# Fitting a minibinder to a cytochrome c domain

The binder covers a patch of helix and loop on its target, a cytochrome c domain-containing protein from Alcanivoracaceae. A helical stretch offers tyrosine and threonine, while neighbouring loops present prolines, a phenylalanine and exposed backbone.

Target sequence: MLSALVLAACSDDSAPDTTATDKAAARDGAQLYKQYCVTCHGSGALGAPGVGKEHRLYWSHEVEEEGFDTLVQEAINGINSMPPRGGCFDCSDDEIRSTVIYMLQKSGAK

Starting binder, 69 residues: QSPRKQTEELWSRGFKFFQNGVSKKELEKHIKDFEKFKKDNKNSKDQYVLRMIDYTAKVIEAVIKKFNQ

Structure prediction before any mutation:
């Protein structure tokens, strides 16, 4: 039986997949967002820009003006009141990249 | 434990207090621990440690605001 297109992903409790490499980053990003980021980015605490569809224009502007790679680097290094890696000091760069992708997707930014 | 690991722990502890709430006694102890760390590392050449001190101070300020609500 071939690995299903999305079955290797561990994105949900109900999705037993073996092709995790292509989707693991986004799904890991959602878990990491919930664990480390949502406390500030969900409510705007500590001056954090909010994440969600109501913040689409803000994040679209940031991607347009700064570029995706710059946004990831800022998350890794820390910026303003956000510490390096958003406080997930053990997160790899790829895990942080996945979290930024999730935040942009959740906000509907391009 | 290295100063980098110590400063990460102090930030994380403050963040946990921000998320979950904290007693007055625990907050006062955390502030004292942070002030001692800051004093012990005021002349550090490690910019990571110095930046993390500032981040932790901002979290403590947010905890105090929330505590006084």
């Amino acid at each position: 039986m071939l690995s299903a297109l999305v079955l290797a992903a561990c994105s949900d409790d109900s999705a037993p997949d073996t092709t995790a490499t292509d989707k693991a980053a986004a799904r890991d990003g959602a878990q990491l967002y919930k664990q480390y980021c949502v406390t500030c980015h969900g409510s705007g605490a500590l001056g954090a820009p909010g994440v969600g569809k109501e913040h689409r224009l803000y994040w679209s502007h940031e991607v347009e003006e700064e570029g995706f790679d710059t946004l990831v680097q800022e998350a890794i290094n820390g910026i303003n009141s956000m510490p390096p890696r958003g406080g997930c000091f053990d997160c790899s760069d790829d895990e942080i990249r996945s979290t930024v992708i999730y935040m942009l997707q959740k906000s509907g930014a391009k | 434990q290295s100063p980098r690991k110590q400063t990460e722990e102090l930030w994380s502890r403050g963040f946990k207090f921000f998320q979950n709430g904290v007693s007055k006694k625990e907050l006062e102890k955390h502030i004292k621990d942070f002030e001692k760390f800051k004093k012990d590392n005021k002349n550090s050449k490690d910019q990571y440690v110095l930046r993390m001190i500032d981040y932790t101070a901002k979290v403590i300020e947010a905890v105090i605001k929330k505590f006084n609500q």

The binder meets this surface with helices 1 and 3. Each step edits the template, meaning the best design so far, and is compared with it. All structures and outcomes here are computed predictions, untested by experiment.

## 1. F15W and M52G

Binder F15 (helix 1) touches target T39, and binder M52 (helix 3) lies against target P84 and F89. What do F15W and M52G do to the interaction?

Result: They loosen the predicted interaction sharply, leaving no reliable binding pose. Tryptophan may crowd its site, while glycine removes packing and tends to destabilize helices. Either could be responsible.

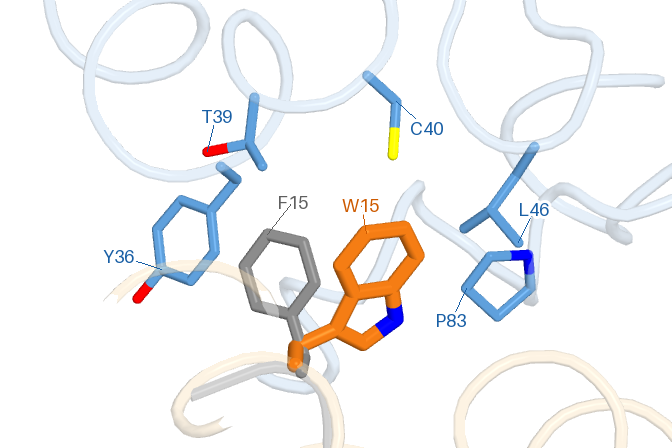
F15W overlaid on the template's pose, with the old side chain gray, the new one orange and target Y36, T39, C40, L46 and P83 blue. Dashes in these pictures mark polar contacts in a single prediction; the text counts only contacts that most of the models share.

## 2. F15N

Binder F15 rests its ring on target T39. Does F15N alone push affinity up or down?

Result: Down, in the prediction, and the binder's placement becomes uncertain. A small amide probably cannot replace the ring's packing surface.

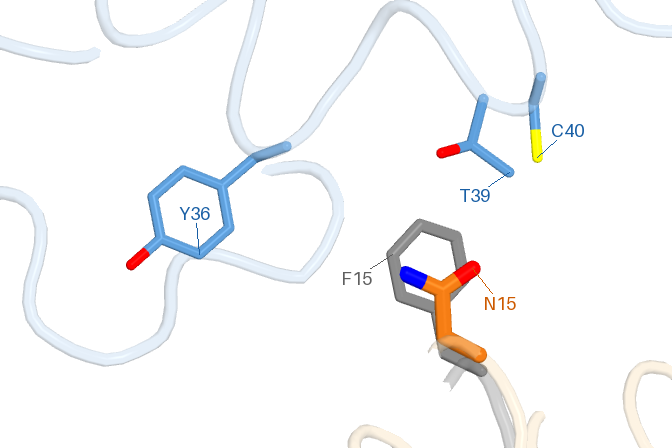
F15N beside target Y36, T39 and C40.

## 3. Q19R and Y48E

Binder Q19 (helix 1) hydrogen-bonds to target T39, and binder Y48 (helix 3) leans on target P84. What happens to binding with Q19R and Y48E?

Result: Predicted binding deteriorates greatly, with no dependable pose. Arginine may fit poorly, or glutamate may be a poor partner for the nonpolar proline.

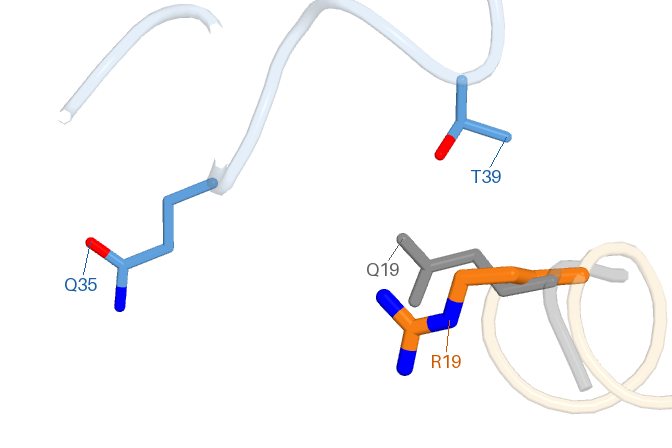
Q19R near target Q35 and T39.

## 4. S12L

Binder S12 (helix 1) only grazes target F89. What does S12L do to the interaction?

Result: Nothing notable; the modelled interaction holds. Leucine now lies against target F89, but this nonpolar contact apparently adds little. The template keeps serine.

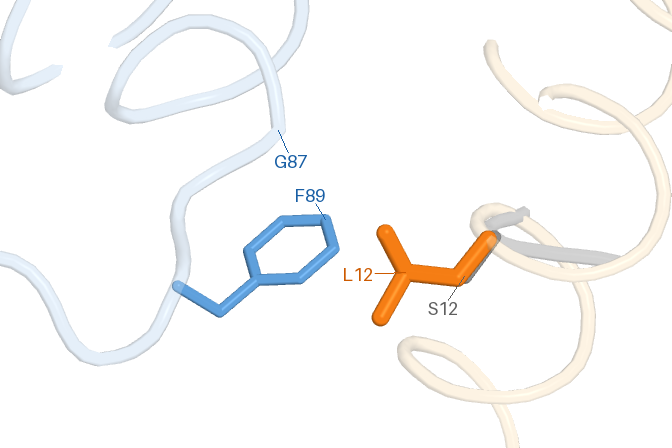
S12L beside target G87 and F89.

## 5. F18L and Y55F

Binder F18 (helix 1) touches target T39 and A45, while binder Y55 (helix 3) lies along the target loop from S81 to P84. Do F18L and Y55F push affinity up or down?

Result: Predicted affinity goes up, and both edits enter the template. Leucine keeps only target T39, and phenylalanine keeps the loop contacts. Binder F15 now reaches target Y36, and binder R51 hydrogen-bonds to the backbone of target G78. The helices may settle better, though neither edit can be credited alone.

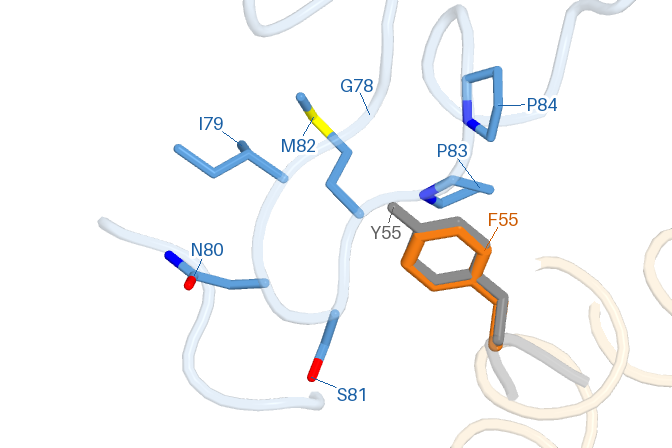
Y55F beside the target stretch from G78 to P84.

## 6. Q19D

In this template, binder Q19 hydrogen-bonds to target T39 and the backbone of target Q35. What happens when the binder carries Q19D?

Result: Binding is expected to deteriorate greatly. Aspartate still touches target T39 but forms neither bond, and binder A62 loses contact with target L46. A negative charge may be unwelcome so near backbone oxygens.

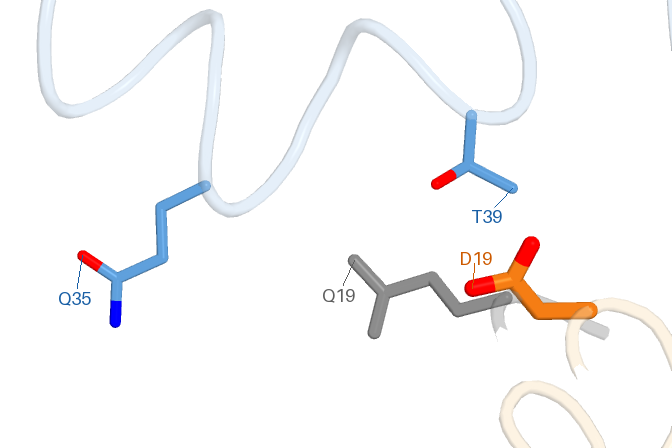
Q19D near target Q35 and T39.

## 7. E8M and Y48F

Binder E8 (helix 1) lies against target F89, and binder Y48 against target P84. What do E8M and Y48F do to the interaction?

Result: They loosen it severely in the prediction, and no trustworthy pose emerges. The glutamate's charge or the tyrosine's hydroxyl may matter, but the contacts do not show why.

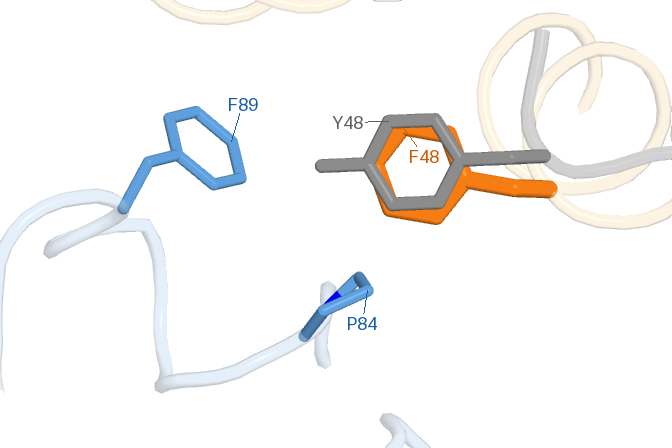
Y48F beside target P84 and F89.

## 8. S12F and L18R

Binder S12 brushes target F89, and binder L18 touches target T39. Which way do S12F and L18R move affinity?

Result: Far down, as computed, with the binder's position unresolved. Phenylalanine may be too bulky where leucine is tolerated, or arginine may bring charge into a close-packed site.

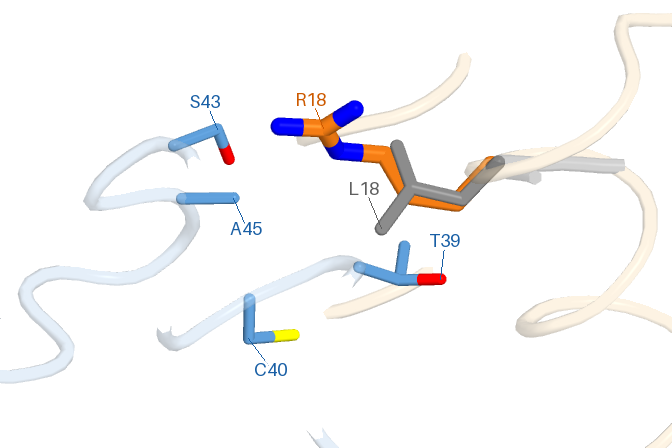
L18R overlaid on the template's pose, near target T39, C40, S43 and A45.

## 9. F15H

Binder F15 now sits against target Y36 and T39. What happens to binding with F15H?

Result: Predicted binding improves greatly, and H15 joins the template. Histidine keeps the packing and adds a hydrogen bond to the backbone of target Y36. It probably suits the site by being both a ring and polar, whereas asparagine offers only polarity. The gain comes despite lost hydrogen bonds from binder Q19 to target T39 and from binder R51 to target G78.

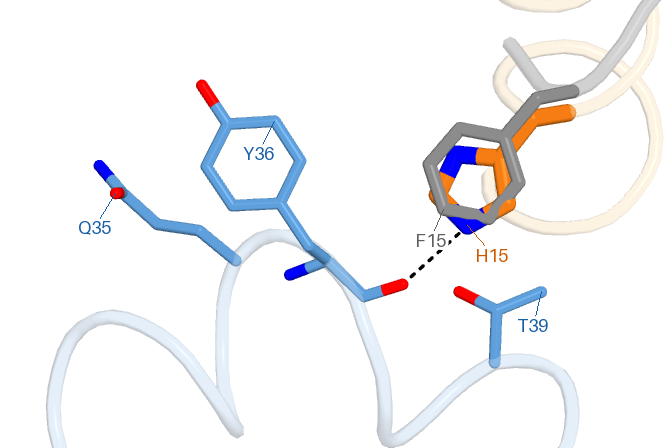
F15H beside target Q35, Y36 and T39.

## 10. K32E

Binder K32 (helix 2) makes no lasting contact with the target. What does the charge reversal K32E do to the interaction?

Result: Nothing notable is predicted. Glutamate also stays clear of the target, which likely explains the indifference. The template keeps lysine.

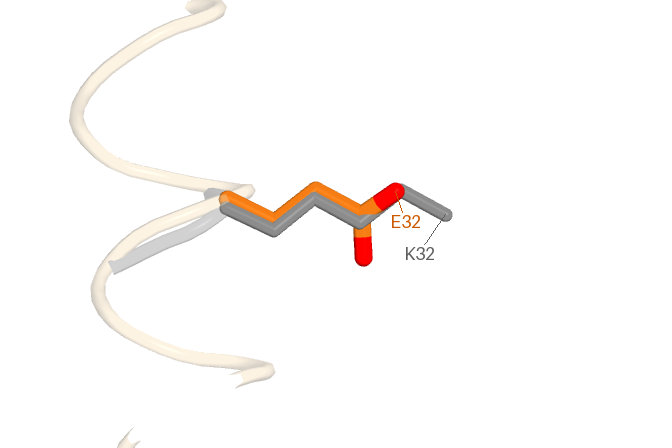
K32E, with no target residue close enough to draw.

## 11. E8R and W11Y

Binder E8 touches target F89, and binder W11 (helix 1) spans target P83, G87 and F89. Do E8R and W11Y push affinity up or down?

Result: Steeply down in the prediction, with no convincing pose. Tyrosine may cover too little of the loop, although the reversed charge could also be responsible.

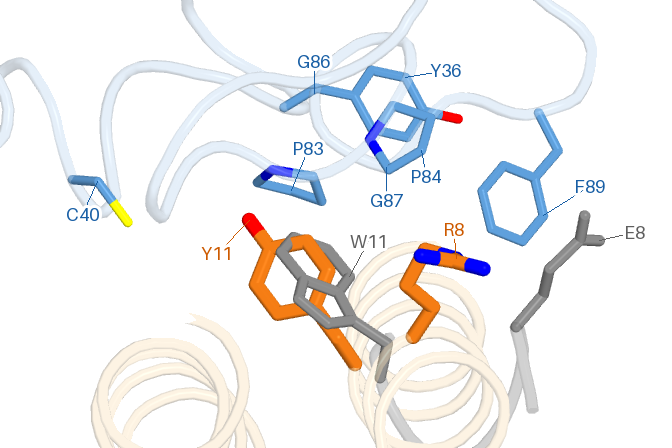
W11Y and E8R with nearby target residues, including P83, G87 and F89.

## 12. K58W

Binder K58 (helix 3) rests on target S81. What happens when the binder carries K58W?

Result: Binding is expected to stay level. Tryptophan touches the same serine, so its extra bulk seems to buy nothing. The edit is not kept.

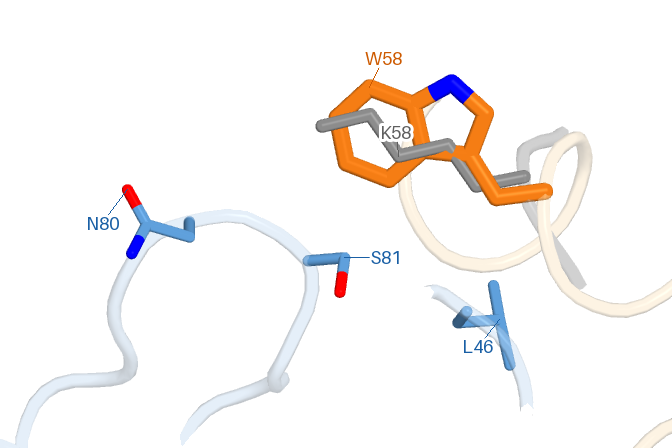
K58W near target L46, N80 and S81.

## 13. W11L

Binder W11 covers target P83, G87 and F89. What does W11L alone do to the interaction?

Result: It greatly loosens the modelled interaction, and the binder cannot be placed reliably. Being nonpolar is apparently not enough: a broad, flat ring probably matches this proline, glycine and phenylalanine surface better than a branched chain.

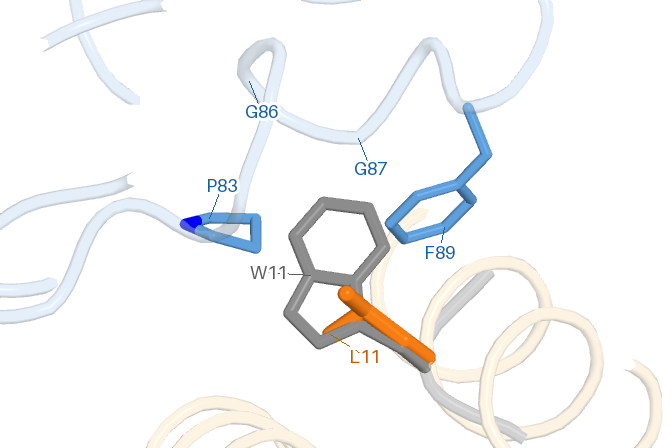
W11L overlaid on the template's pose, beside target P83, G86, G87 and F89.

## 14. E8I and Q19T

Binder E8 contacts target F89, while binder Q19 now only skims target K34, Q35 and T39. Which way do E8I and Q19T move affinity?

Result: Predicted affinity falls sharply, with no settled pose. Both new side chains branch next to the backbone, which may destabilize helix 1, but their effects cannot be separated.

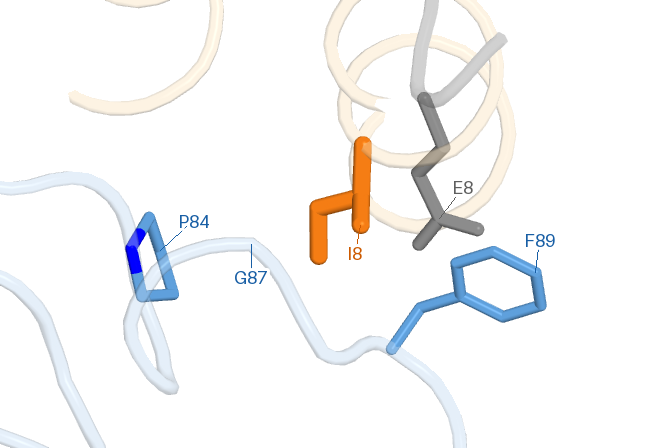
E8I near target P84, G87 and F89.

## 15. E8W and V59Y

Binder E8 meets target F89, and binder V59 (helix 3) just reaches target L46. What happens to binding with E8W and V59Y?

Result: Computed binding deteriorates badly, and the arrangement of the complex is uncertain. Either large ring might crowd the interface.

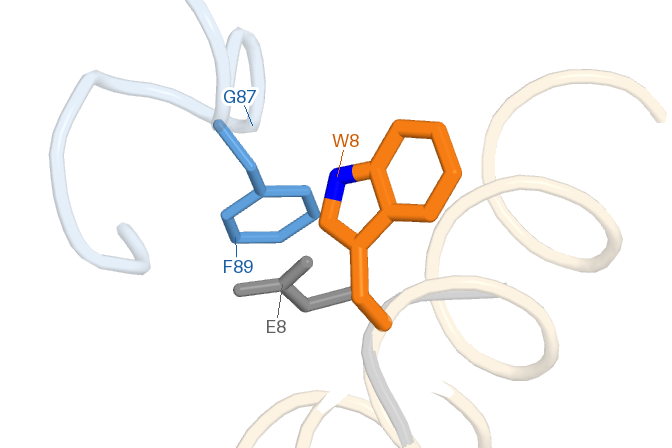
E8W overlaid on the template's pose, beside target G87 and F89.

## 16. R51Q and K58M

Binder R51 (helix 3) hydrogen-bonds to the backbone of target N77, and binder K58 touches target S81. What do R51Q and K58M do to the interaction?

Result: They loosen the predicted interaction. Methionine keeps the serine contact, but glutamine finds no regular partner on the target. Losing arginine's reach is the likelier cause, though neither edit is tested alone.

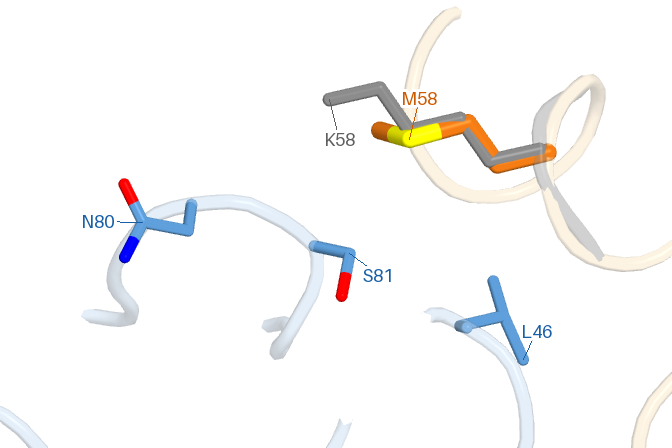
K58M near target L46, N80 and S81.

## 17. H15F and F55W

Binder H15 hydrogen-bonds to the backbone of target Y36, and binder F55 lines target S81 to P84. Do H15F and F55W push affinity up or down?

Result: Down, as modelled. Phenylalanine keeps histidine's packing without its bond. Tryptophan adds contact with target G78 and a hydrogen bond to the backbone of target N80. Binder Q19 regains its bond to target T39, while binder R51 loses its bond to target N77. Step 9 suggests that removing histidine is costly; tryptophan's own effect is unclear.

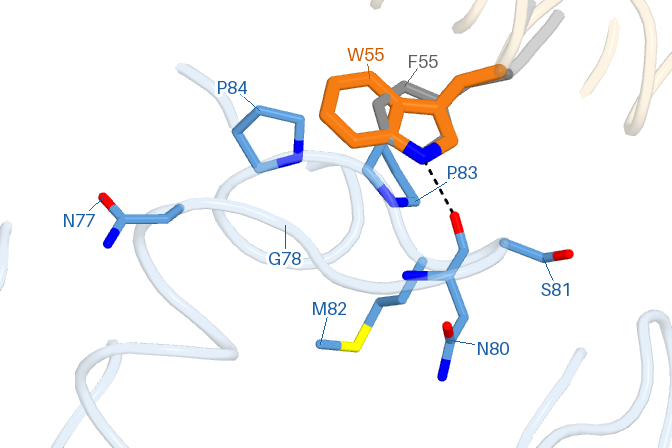
F55W beside target N77, G78 and N80 to P84.

## 18. V59L

Binder V59 makes only glancing contact with target L46. What happens when the binder carries V59L?

Result: Predicted binding improves, and L59 enters the template. Leucine still only grazes target L46, but binder H15 gains a hydrogen bond to target T39, and binder R51 regains its bond to the backbone of target G78. The benefit may be indirect, since leucine favors a helix more than valine does.

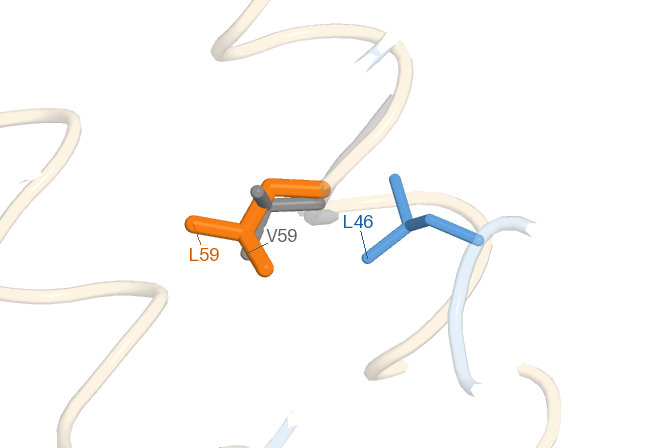
V59L beside target L46.

## What this target wants

The best design carries F15H, F18L, Y55F and V59L. It is predicted to bind far better than the starting design, with a confidently modelled interface.

Final binder: QSPRKQTEELWSRGHKFLQNGVSKKELEKHIKDFEKFKKDNKNSKDQYVLRMIDFTAKLIEAVIKKFNQ

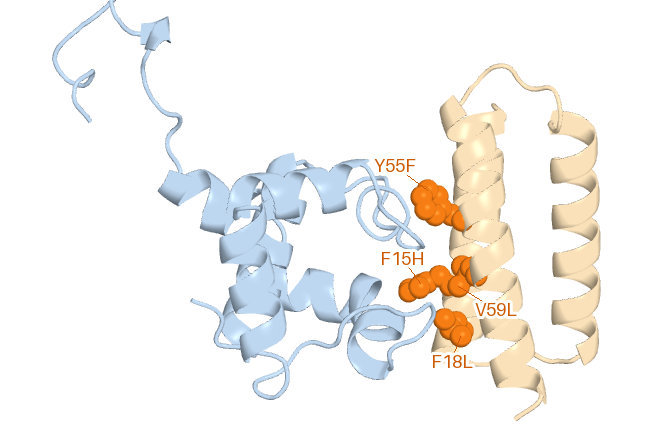
The final complex, with the target pale blue, the binder pale orange and side chains that differ from the start as orange spheres.

On binder helix 1, the predictions favor tryptophan at 11 over target P83, G87 and F89, and histidine at 15, which both packs against and hydrogen-bonds to target Y36 and T39. Single edits support both choices. Leucine at 18 suffices against target T39.

On binder helix 3, they favor phenylalanine at 55 along target S81 to P84, arginine at 51 reaching the backbone of target N77 and G78, and leucine at 59, though the evidence for 51 and 55 comes from paired edits. Binder Y48 and M52 cover target P84, and binder A62 meets target L46.

The predictions argue against leucine at binder position 11, asparagine at 15 and aspartate at 19. Keeping binder E8, Q19, Y48 and M52 is prudent, since every variant altering them fares far worse, although nearly all of those carry a second edit. Extra bulk at binder positions 12 and 58, or reversed charge at 32, brings no predicted gain.